User: There is a lone tyrosine, the only one in the whole chain, on the face where a designed minibinder docks against this target, a YbaB/EbfC family DNA-binding protein from Peptidiphaga gingivicola. I'd like to understand what surrounds it and what the binder should put there. These are the two chains.

Target: MFEDFSGADSARRHLDAQIAAAEAKLQRAKELETKVRNLKGSASSRRGEVSVTVDSSGGLSDLKLTDAATVMTASDLAGLILETFHKAHRKVTESYVDIVNDEFGKDSPTARAAADEAWGRVTTDVADEDDNKKAVSNLWRRR

Starting binder: MSVAEKLFEEFRRRTGSPSLYPLARNKFENALRSLGENEDDLSEDELIDMALQAFIQASLRARR

The two are predicted to dock like this:
């Protein structure tokens, strides 16, 4: 009889603690999301012909070319831009993984799963280079 | 109801973005799958962290 009350009180305190911990972590998650969303990675080609900035979503946010770039063939310049973009994407991904490791612990299952997913996106972006297919698809869906 | 299910319900209520819940659930399940784990193999703190990260990933994908 007394233990029944004690068990109910203990279960209620445990649930309340779980809810409070979840609330605190949710607030940290919103802060973490903001930090990650503002993350950028930048890279330049070996001689500085091309400079690229990539945002946290993997999107190109800035592209700068010098006069040296303008004397390259279109094919060579396109390849150099793609190469430089992939360097910047890897850098922003490294920064993202560092943030996740700092938050959850490098060896935690959460950090390991997040890092695996993030690096998988980098590999997928390299394989998915045809913007024409995506542009046509988006156009069709909007219509 | 599992601890993870309670946490996802609470996250859904508090984010104000109900469209994120299915995407976050998928990210959570994919994370477990990639590690070869079940919910029962993880502590409550680990489940909370994984649900939290799944929510972040879903939010970033939505590009809000």
């Amino acid at each position: 009889m007394f233990e029944d009350f004690s068990g109910a009180d203990s279960a209620r305190r445990h649930l309340d603690a779980q809810i409070a911990a979840a609330e605190a972590k949710l607030q940290r998650a919103k802060e973490l999301e903001t930090k990650v969303r503002n993350l950028k990675g930048s890279a330049s080609s070996r001689r500085g012909e091309v400079s690229v900035t990539v945002d946290s979503s993997g999107g190109l946010s800035d592209l700068k070319l010098t006069d040296a770039a303008t004397v390259m063939t279109a094919s060579d310049l396109a390849g150099l831009i793609l190469e430089t973009f992939h360097k910047a994407h890897r850098k922003v991904t490294e920064s993202y993984v560092d943030i996740v490791n700092d938050e959850f612990g490098k060896d935690s299952p959460t950090a390991r799963a997040a890092a695996d997913e993030a690096w998988g996106r980098v590999t997928t972006d390299v394989a998915d280079e045809d913007d024409n297919k995506k542009a046509v698809s988006n156009l069709w869906r909007r219509r | 109801m599992s601890v993870a299910e309670k946490l996802f319900e609470e996250f859904r209520r508090r984010t104000g973005s109900p469209s994120l819940y299915p995407l976050a659930r998928n990210k959570f399940e994919n994370a477990l799958r990639s590690l070869g784990e079940n919910e029962d193999d993880l502590s409550e703190d680990e489940l909370i962290d994984m649900a939290l990260q799944a929510f972040i990933q879903a939010s970033l994908r939505a590009r809000r």

Expert: That is the target's Tyr96. It lies near Phe104, Thr110 and Ala114, and the binder's Gln53, in its third helix, reaches it with a hydrogen bond. Nearby, the binder's Asp49 forms a salt bridge with the target's Lys25, and its Leu35 lies against Pro109, Arg112 and Ala113. Everything we say about binding is a prediction read from modelled structures, not a laboratory measurement.

User: Start beside the tyrosine, then. What does Gln53Phe do to the starting design?

Expert: This mutant is predicted to bind better, so it becomes the template. Gln53 has a hydrogen bond to Tyr96 and touches Phe104, Thr110 and Ala114. Phe53 gives up that bond but keeps the other contacts, lies against Tyr96 itself, and adds Leu32 and Val100. The likely reason is that a large aromatic side chain suits this mostly nonpolar pocket better than an amide.

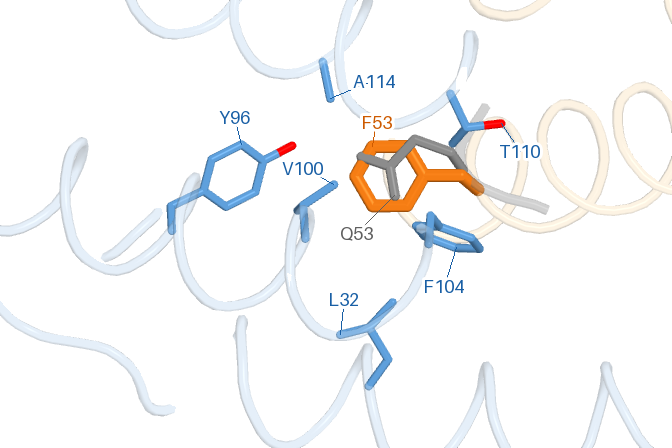
Gln53Phe, with the old side chain in gray, the new one in orange and the target's Leu32, Tyr96, Val100, Phe104, Thr110 and Ala114 in blue. Dashes in these pictures mark polar contacts in a single prediction; the text goes by what most predictions agree on, which may be fewer bonds.

User: Now a triple mutant of that template: Arg14Asn in helix 1, with Asp49Trp and Met50Val in helix 3. How does it fare?

Expert: It is predicted to bind far worse, and the template stays as it was. Arg14 forms a salt bridge with the target's Glu23 and touches Leu26; Asn14 has no steady contact. Trp49 covers Lys25, Arg28, Ala29 and Phe104, but loses the salt bridge to Lys25. Val50 still touches Pro109, without the backbone hydrogen bond to Thr110 that Met50 makes. Losing two charge pairs probably hurts, though the three mutations can't be separated.

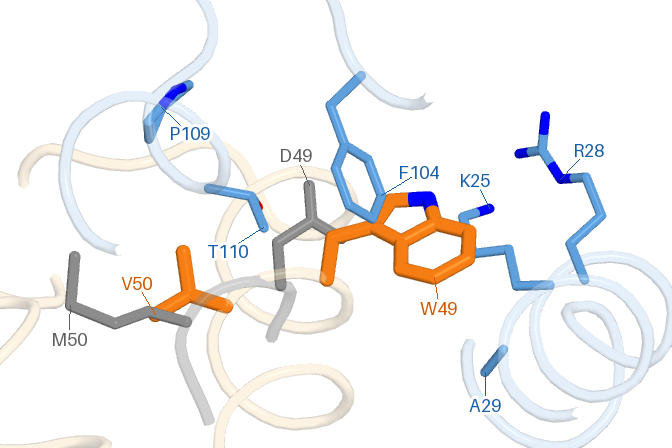
Asp49Trp and Met50Val, shown with the target's Lys25, Arg28, Ala29, Phe104, Pro109 and Thr110.

User: What about Ala31Met and Leu35Met in helix 2, together with Glu46Asn in helix 3?

Expert: That combination is predicted to bind worse, so it is not carried forward. Met31 gains contact with the target's Thr110, where Ala31 only grazes Ala113. Met35 keeps Pro109 and Ala113 but loses Arg112, while Asn46 still rests on Pro109, as Glu46 does. Elsewhere, Phe53 loses its contact with Leu32. Perhaps the longer methionines disturb the fit, but no single mutation can be blamed.

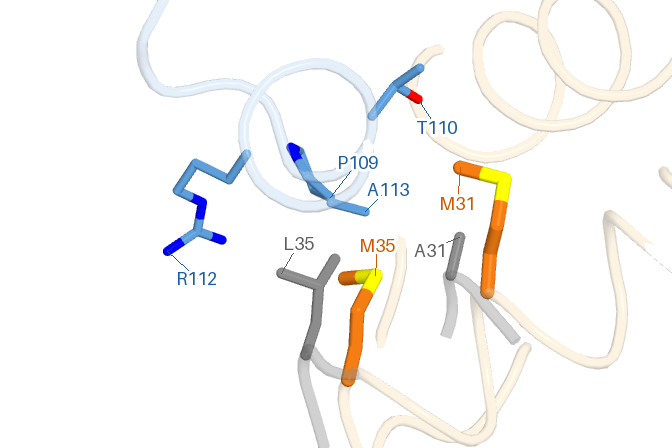
Leu35Met and Ala31Met, shown with the target's Pro109, Thr110, Arg112 and Ala113.

User: Near the end of helix 3, does Arg63Glu change anything?

Expert: It is predicted to be tolerated, with binding about level with the template, which is kept. Arg63 lies against the target's Arg37, like charge beside like charge. Glu63 has the opposite charge, yet it makes only slight contact with Arg37 and forms no salt bridge. That may be why removing the clash of charges brings no visible benefit.

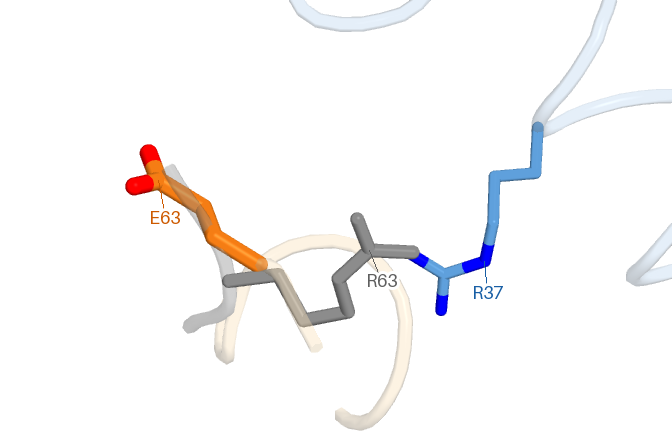
Arg63Glu, shown with the target's Arg37.

User: And Lys6Arg in helix 1, combined with Asp49Asn and Arg63His in helix 3?

Expert: About the same as the template again, so nothing is carried forward. Neither Lys6 nor Arg6 has a steady contact. Asn49 replaces the salt bridge to the target's Lys25 with a hydrogen bond and still touches Phe104, while the binder's Asp45 picks up a salt bridge to Lys25. His63 hardly meets Arg37. Asn49 is small and polar like aspartate, which probably helps it fit in.

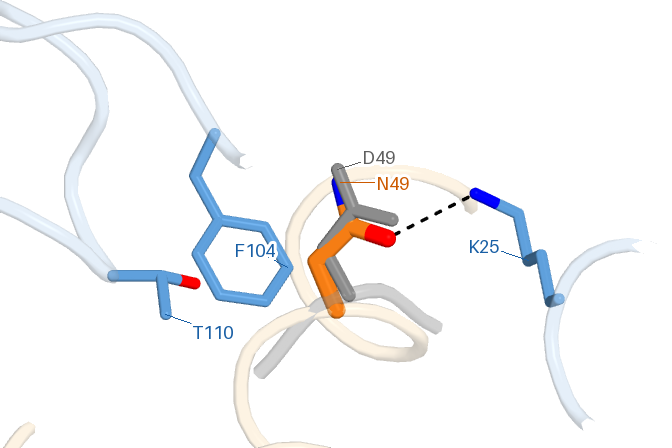
Asp49Asn, shown with the target's Lys25, Phe104 and Thr110.

User: Lys6Arg appears again in the next mutant, this time with Leu35Val in helix 2 and Met50Leu in helix 3. What is the prediction?

Expert: This one is predicted to bind worse, and the template is unchanged. Val35 keeps the target's Arg112 and Ala113 but no longer reaches Pro109. Leu50 keeps its backbone hydrogen bond to Thr110 and also touches that residue, but it too loses Pro109. Arg6 adds only a faint contact with Leu15. Reduced nonpolar contact at Pro109 is a plausible cause, shared between two mutations.

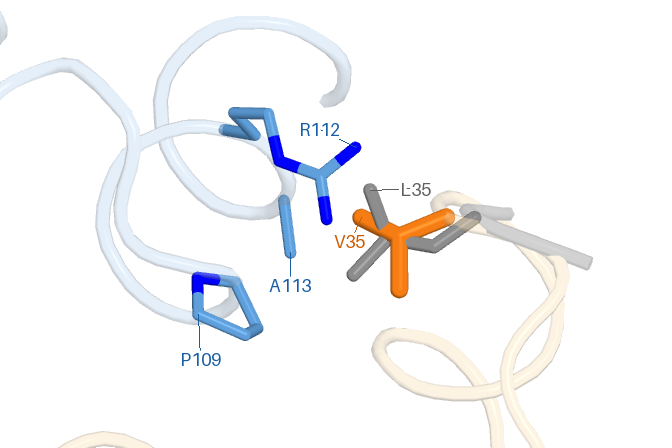
Leu35Val, shown with the target's Pro109, Arg112 and Ala113.

User: Suppose three helix 3 positions change at once: Ile48Ala, Asp49Ile and Phe53Leu.

Expert: The mutant is predicted to bind far worse, so the template holds. In the template, Ile48 touches the target's Lys25, Asp49 forms its salt bridge there, and Phe53 fills the pocket around Tyr96. The model can't place any of the three replacements reliably, so there are no new contacts to compare. All three lose size or charge, which may weaken the helix's hold, but their shares are unknown.

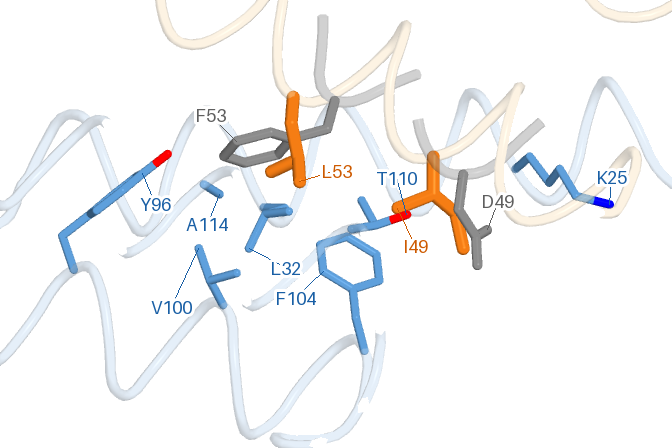
Phe53Leu and Asp49Ile, shown with the target's Lys25, Leu32, Tyr96, Val100, Phe104, Thr110 and Ala114.

User: Next, Val3Leu in helix 1, Leu35Asp in helix 2 and Glu44Asn at the start of helix 3?

Expert: Together they are predicted to bind worse than the template, which remains in place. Leu3 gains contact with the target's Gln18, but Asn44 loses most of Glu44's hold on that same residue, including a hydrogen bond. Asp35 forms a salt bridge with Arg112, and the binder's Glu37 adds another, yet Leu35's contacts with Pro109 and Ala113 disappear. The new charge pairs apparently don't repay what is lost.

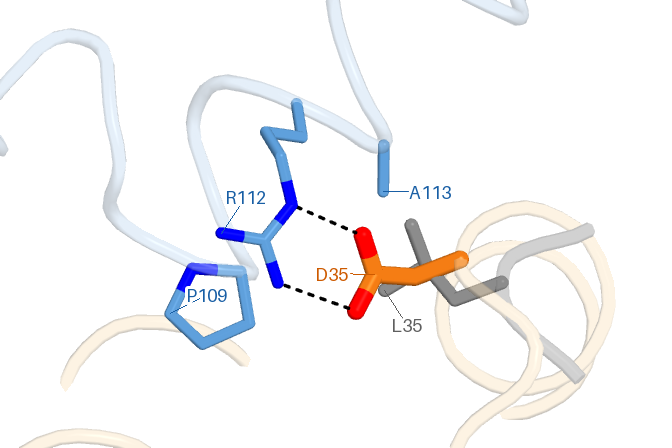
Leu35Asp, shown with the target's Pro109, Arg112 and Ala113.

User: How about Arg14Lys in helix 1, Leu35Pro in helix 2 and Glu46Val in helix 3?

Expert: Predicted binding is far worse, and the template doesn't move. Lys14 keeps the salt bridge to the target's Glu23 but loses Leu26. Val46 touches Pro109 just as Glu46 does. Pro35 loses every steady contact that Leu35 has. Proline is a poor fit inside a helix, so it is a reasonable suspect, though this mutant doesn't isolate it.

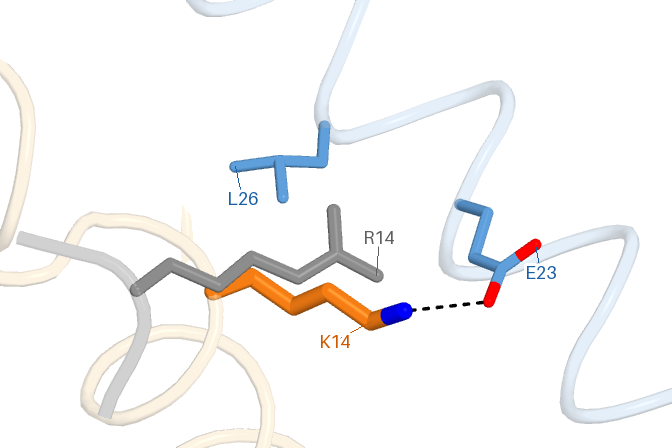
Arg14Lys, shown with the target's Glu23 and Leu26.

User: Taken alone, what does Asp45Asn do near the start of helix 3?

Expert: It is predicted to be tolerated: binding is about the same, and the template stays. Both Asp45 and Asn45 make only slight contact with the target's Lys25. With so little contact to begin with, removing the charge probably costs little.

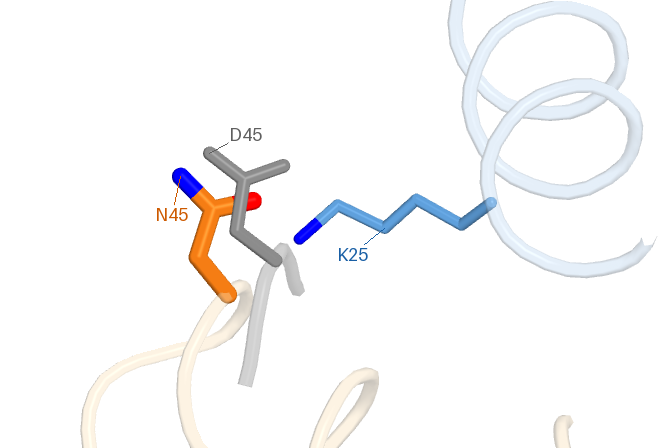
Asp45Asn, shown with the target's Lys25.

User: And Leu35Ile by itself, in helix 2?

Expert: No real change is predicted, so the template is retained. Ile35 touches the same three target residues as Leu35: Pro109, Arg112 and Ala113. The two side chains have equal size and similar greasiness, which likely explains the match.

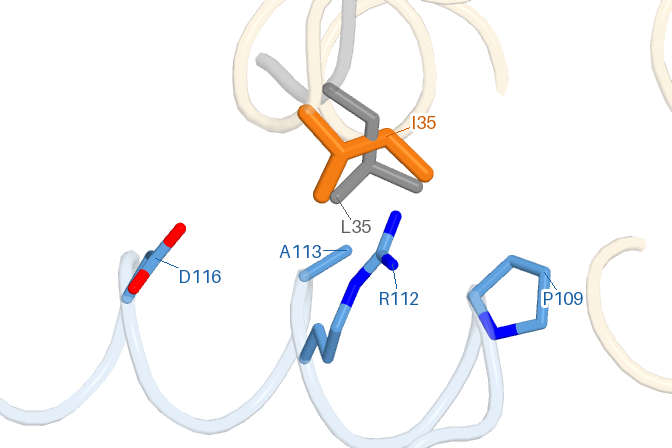
Leu35Ile, shown with the target's Pro109, Arg112, Ala113 and Asp116.

User: At the very last residue, what about Arg64Glu?

Expert: Binding is predicted to be about level with the template, which stays. Arg64 sits in the loose tail without steady contact, and Glu64 only brushes the target's Ser57. Reversing a charge probably matters little where the side chain hardly meets the target.

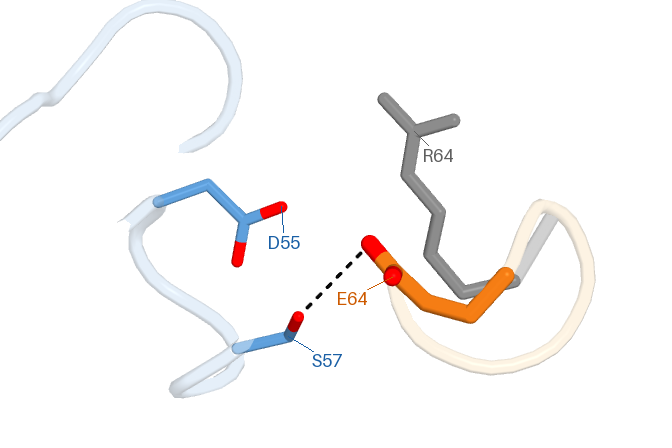
Arg64Glu, shown with the target's Asp55 and Ser57.

User: Then a triple mutant: Glu10Ser in helix 1, Ser34Arg in helix 2 and Leu52Val in helix 3?

Expert: It is predicted to bind better, and all three mutations enter the template. Position 10 has no steady contact before or after. Ser34 has none either, but Arg34 forms a salt bridge with the target's Asp116 and touches Glu117. Val52 keeps Lys25 while losing Leu26 and Ala29. A positive charge facing an acidic patch is the likeliest source of the gain, but the mutations aren't tested separately.

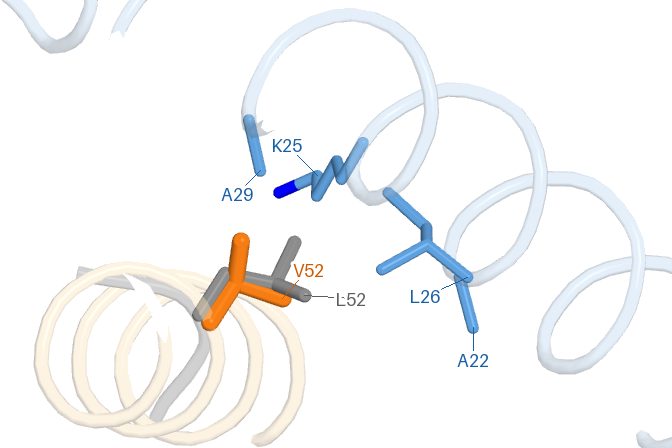
Leu52Val, shown with the target's Ala22, Lys25, Leu26 and Ala29.

User: Back to position 49 in helix 3, with a single mutation: Asp49Tyr?

Expert: This is predicted to be very damaging, so the template is kept. Tyr49 still has a hydrogen bond to the target's Lys25 and touches both Lys25 and Phe104, so the contacts alone don't explain so large a loss. Since Asn49 also lacks the charge and appears tolerated in its combination, the tyrosine's bulk is the better suspect.

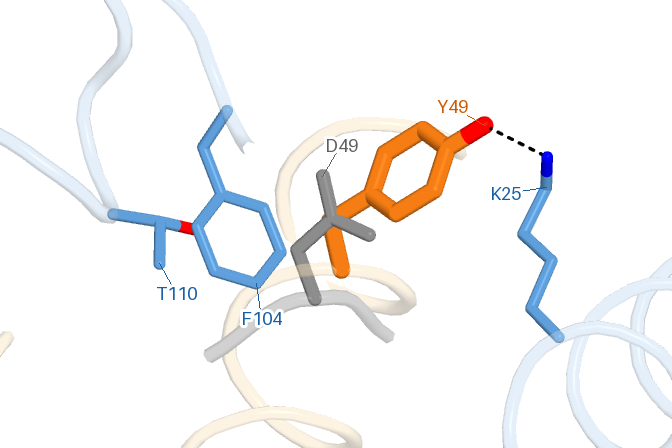
Asp49Tyr, shown with the target's Lys25, Phe104 and Thr110.

User: What happens with Val3Phe in helix 1 plus Ser59Lys and Arg63Ser in helix 3?

Expert: The mutant is predicted to bind better and becomes the new template. Phe3 lies against the target's Leu15 and Gln18, where Val3 only grazes Gln18. Lys59 trades Ser59's hydrogen bond to Glu33 for a salt bridge and closer contact. Ser63 has a hydrogen bond to Arg37 in place of Arg63's like charge. Added aromatic surface and better-matched charges may both contribute, in unknown proportion.

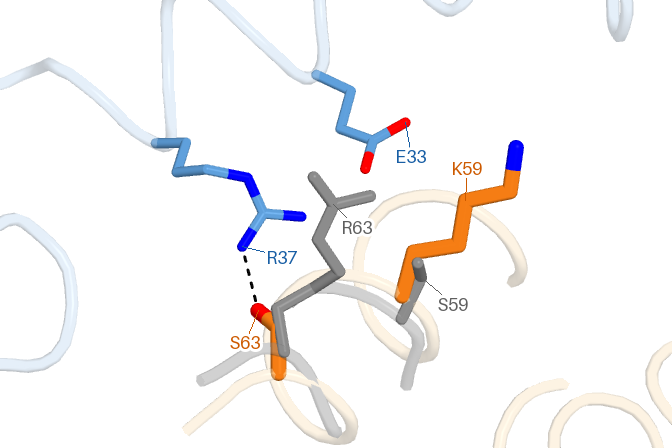
Ser59Lys and Arg63Ser, shown with the target's Glu33 and Arg37.

User: On that template, how do Asp49Lys, Val52Gln and Ile56Gly do, all in helix 3?

Expert: They are predicted to bind far worse together, and the template is unchanged. Lys49 still touches the target's Phe104 but loses the salt bridge to Lys25. Gln52 keeps Lys25, gains Ala29 and Phe104, and loses Leu26. Gly56 retains only traces of Ile56's contact with Ala29, Leu32 and Glu33. Matching positive charges at Lys25 and a missing side chain at 56 are both plausible causes.

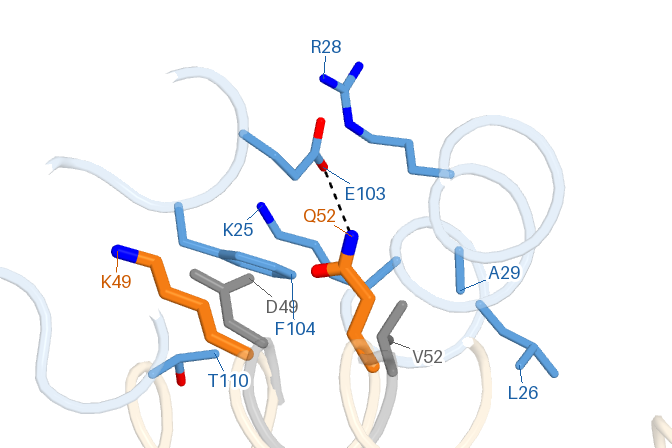
Val52Gln and Asp49Lys, shown with the target's Lys25, Leu26, Arg28, Ala29, Glu103, Phe104 and Thr110.

User: And Asp45Gly, Ile48Val and Phe53Ala, also in helix 3?

Expert: This mutant is predicted to bind worse, so it isn't adopted. Gly45 loses Asp45's hydrogen bond to the target's Gln18. Val48 keeps Ala22 but not Gln18. Ala53 touches only Phe104, giving up Phe53's contacts with Leu32, Tyr96, Val100, Thr110 and Ala114. The emptied pocket is a likely contributor, though the mutations come together.

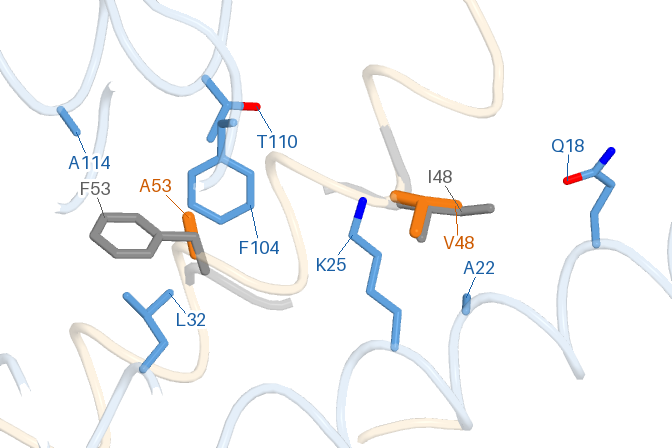
Phe53Ala and Ile48Val, shown with the target's Gln18, Ala22, Lys25, Leu32, Phe104, Thr110 and Ala114.

User: Which design comes out on top, then?

Expert: The best is the template carrying Val3Phe, Glu10Ser, Ser34Arg, Leu52Val, Gln53Phe, Ser59Lys and Arg63Ser. It is predicted to bind far better than the starting design.

Final binder: MSFAEKLFESFRRRTGSPSLYPLARNKFENALRRLGENEDDLSEDELIDMAVFAFIQAKLRASR

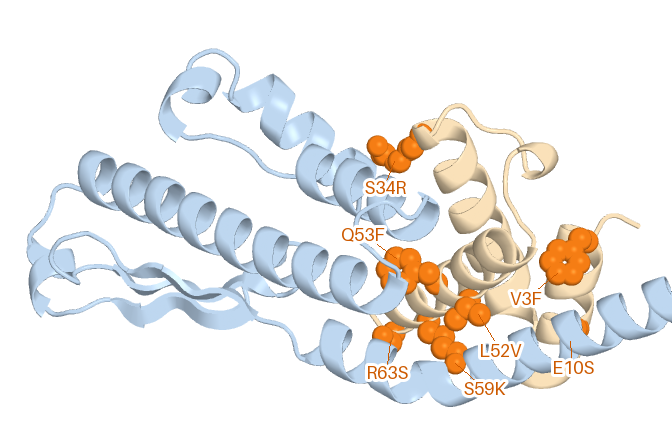
The whole final complex, with the target in pale blue, the binder in pale orange and the side chains that differ from the start as orange spheres.

User: What does this target want from a binder?

Expert: The predictions favor a large aromatic at binder position 53, against the target's Tyr96 and Phe104. Phe53 beats glutamine on its own, while leucine and alanine appear only in losing combinations. Position 49, facing Lys25, favors a small polar residue: aspartate, or perhaps asparagine. Tyrosine there is very damaging by itself, and tryptophan, isoleucine and lysine all sit in combinations that fail badly.

Position 35 favors leucine or isoleucine against Pro109, Arg112 and Ala113. Methionine, valine, aspartate and proline all occur in weaker mutants, never alone. Keeping Met50 and Arg14 also looks prudent, since every mutant that changes either is predicted to bind worse, again only in combinations.

Around the rim, the predictions favor positive charge facing acidic residues: Arg34 toward Asp116 and Glu117, and Lys59 toward Glu33. Phe3 adds nonpolar contact near Leu15. These arrive in winning groups, so their separate worth is unproven. Positions 63 and 64 look forgiving, as does asparagine at 45. What to avoid, as far as the predictions go, is bulk or positive charge at 49, a small side chain at 53, and trading the greasy contact at 35 for charge.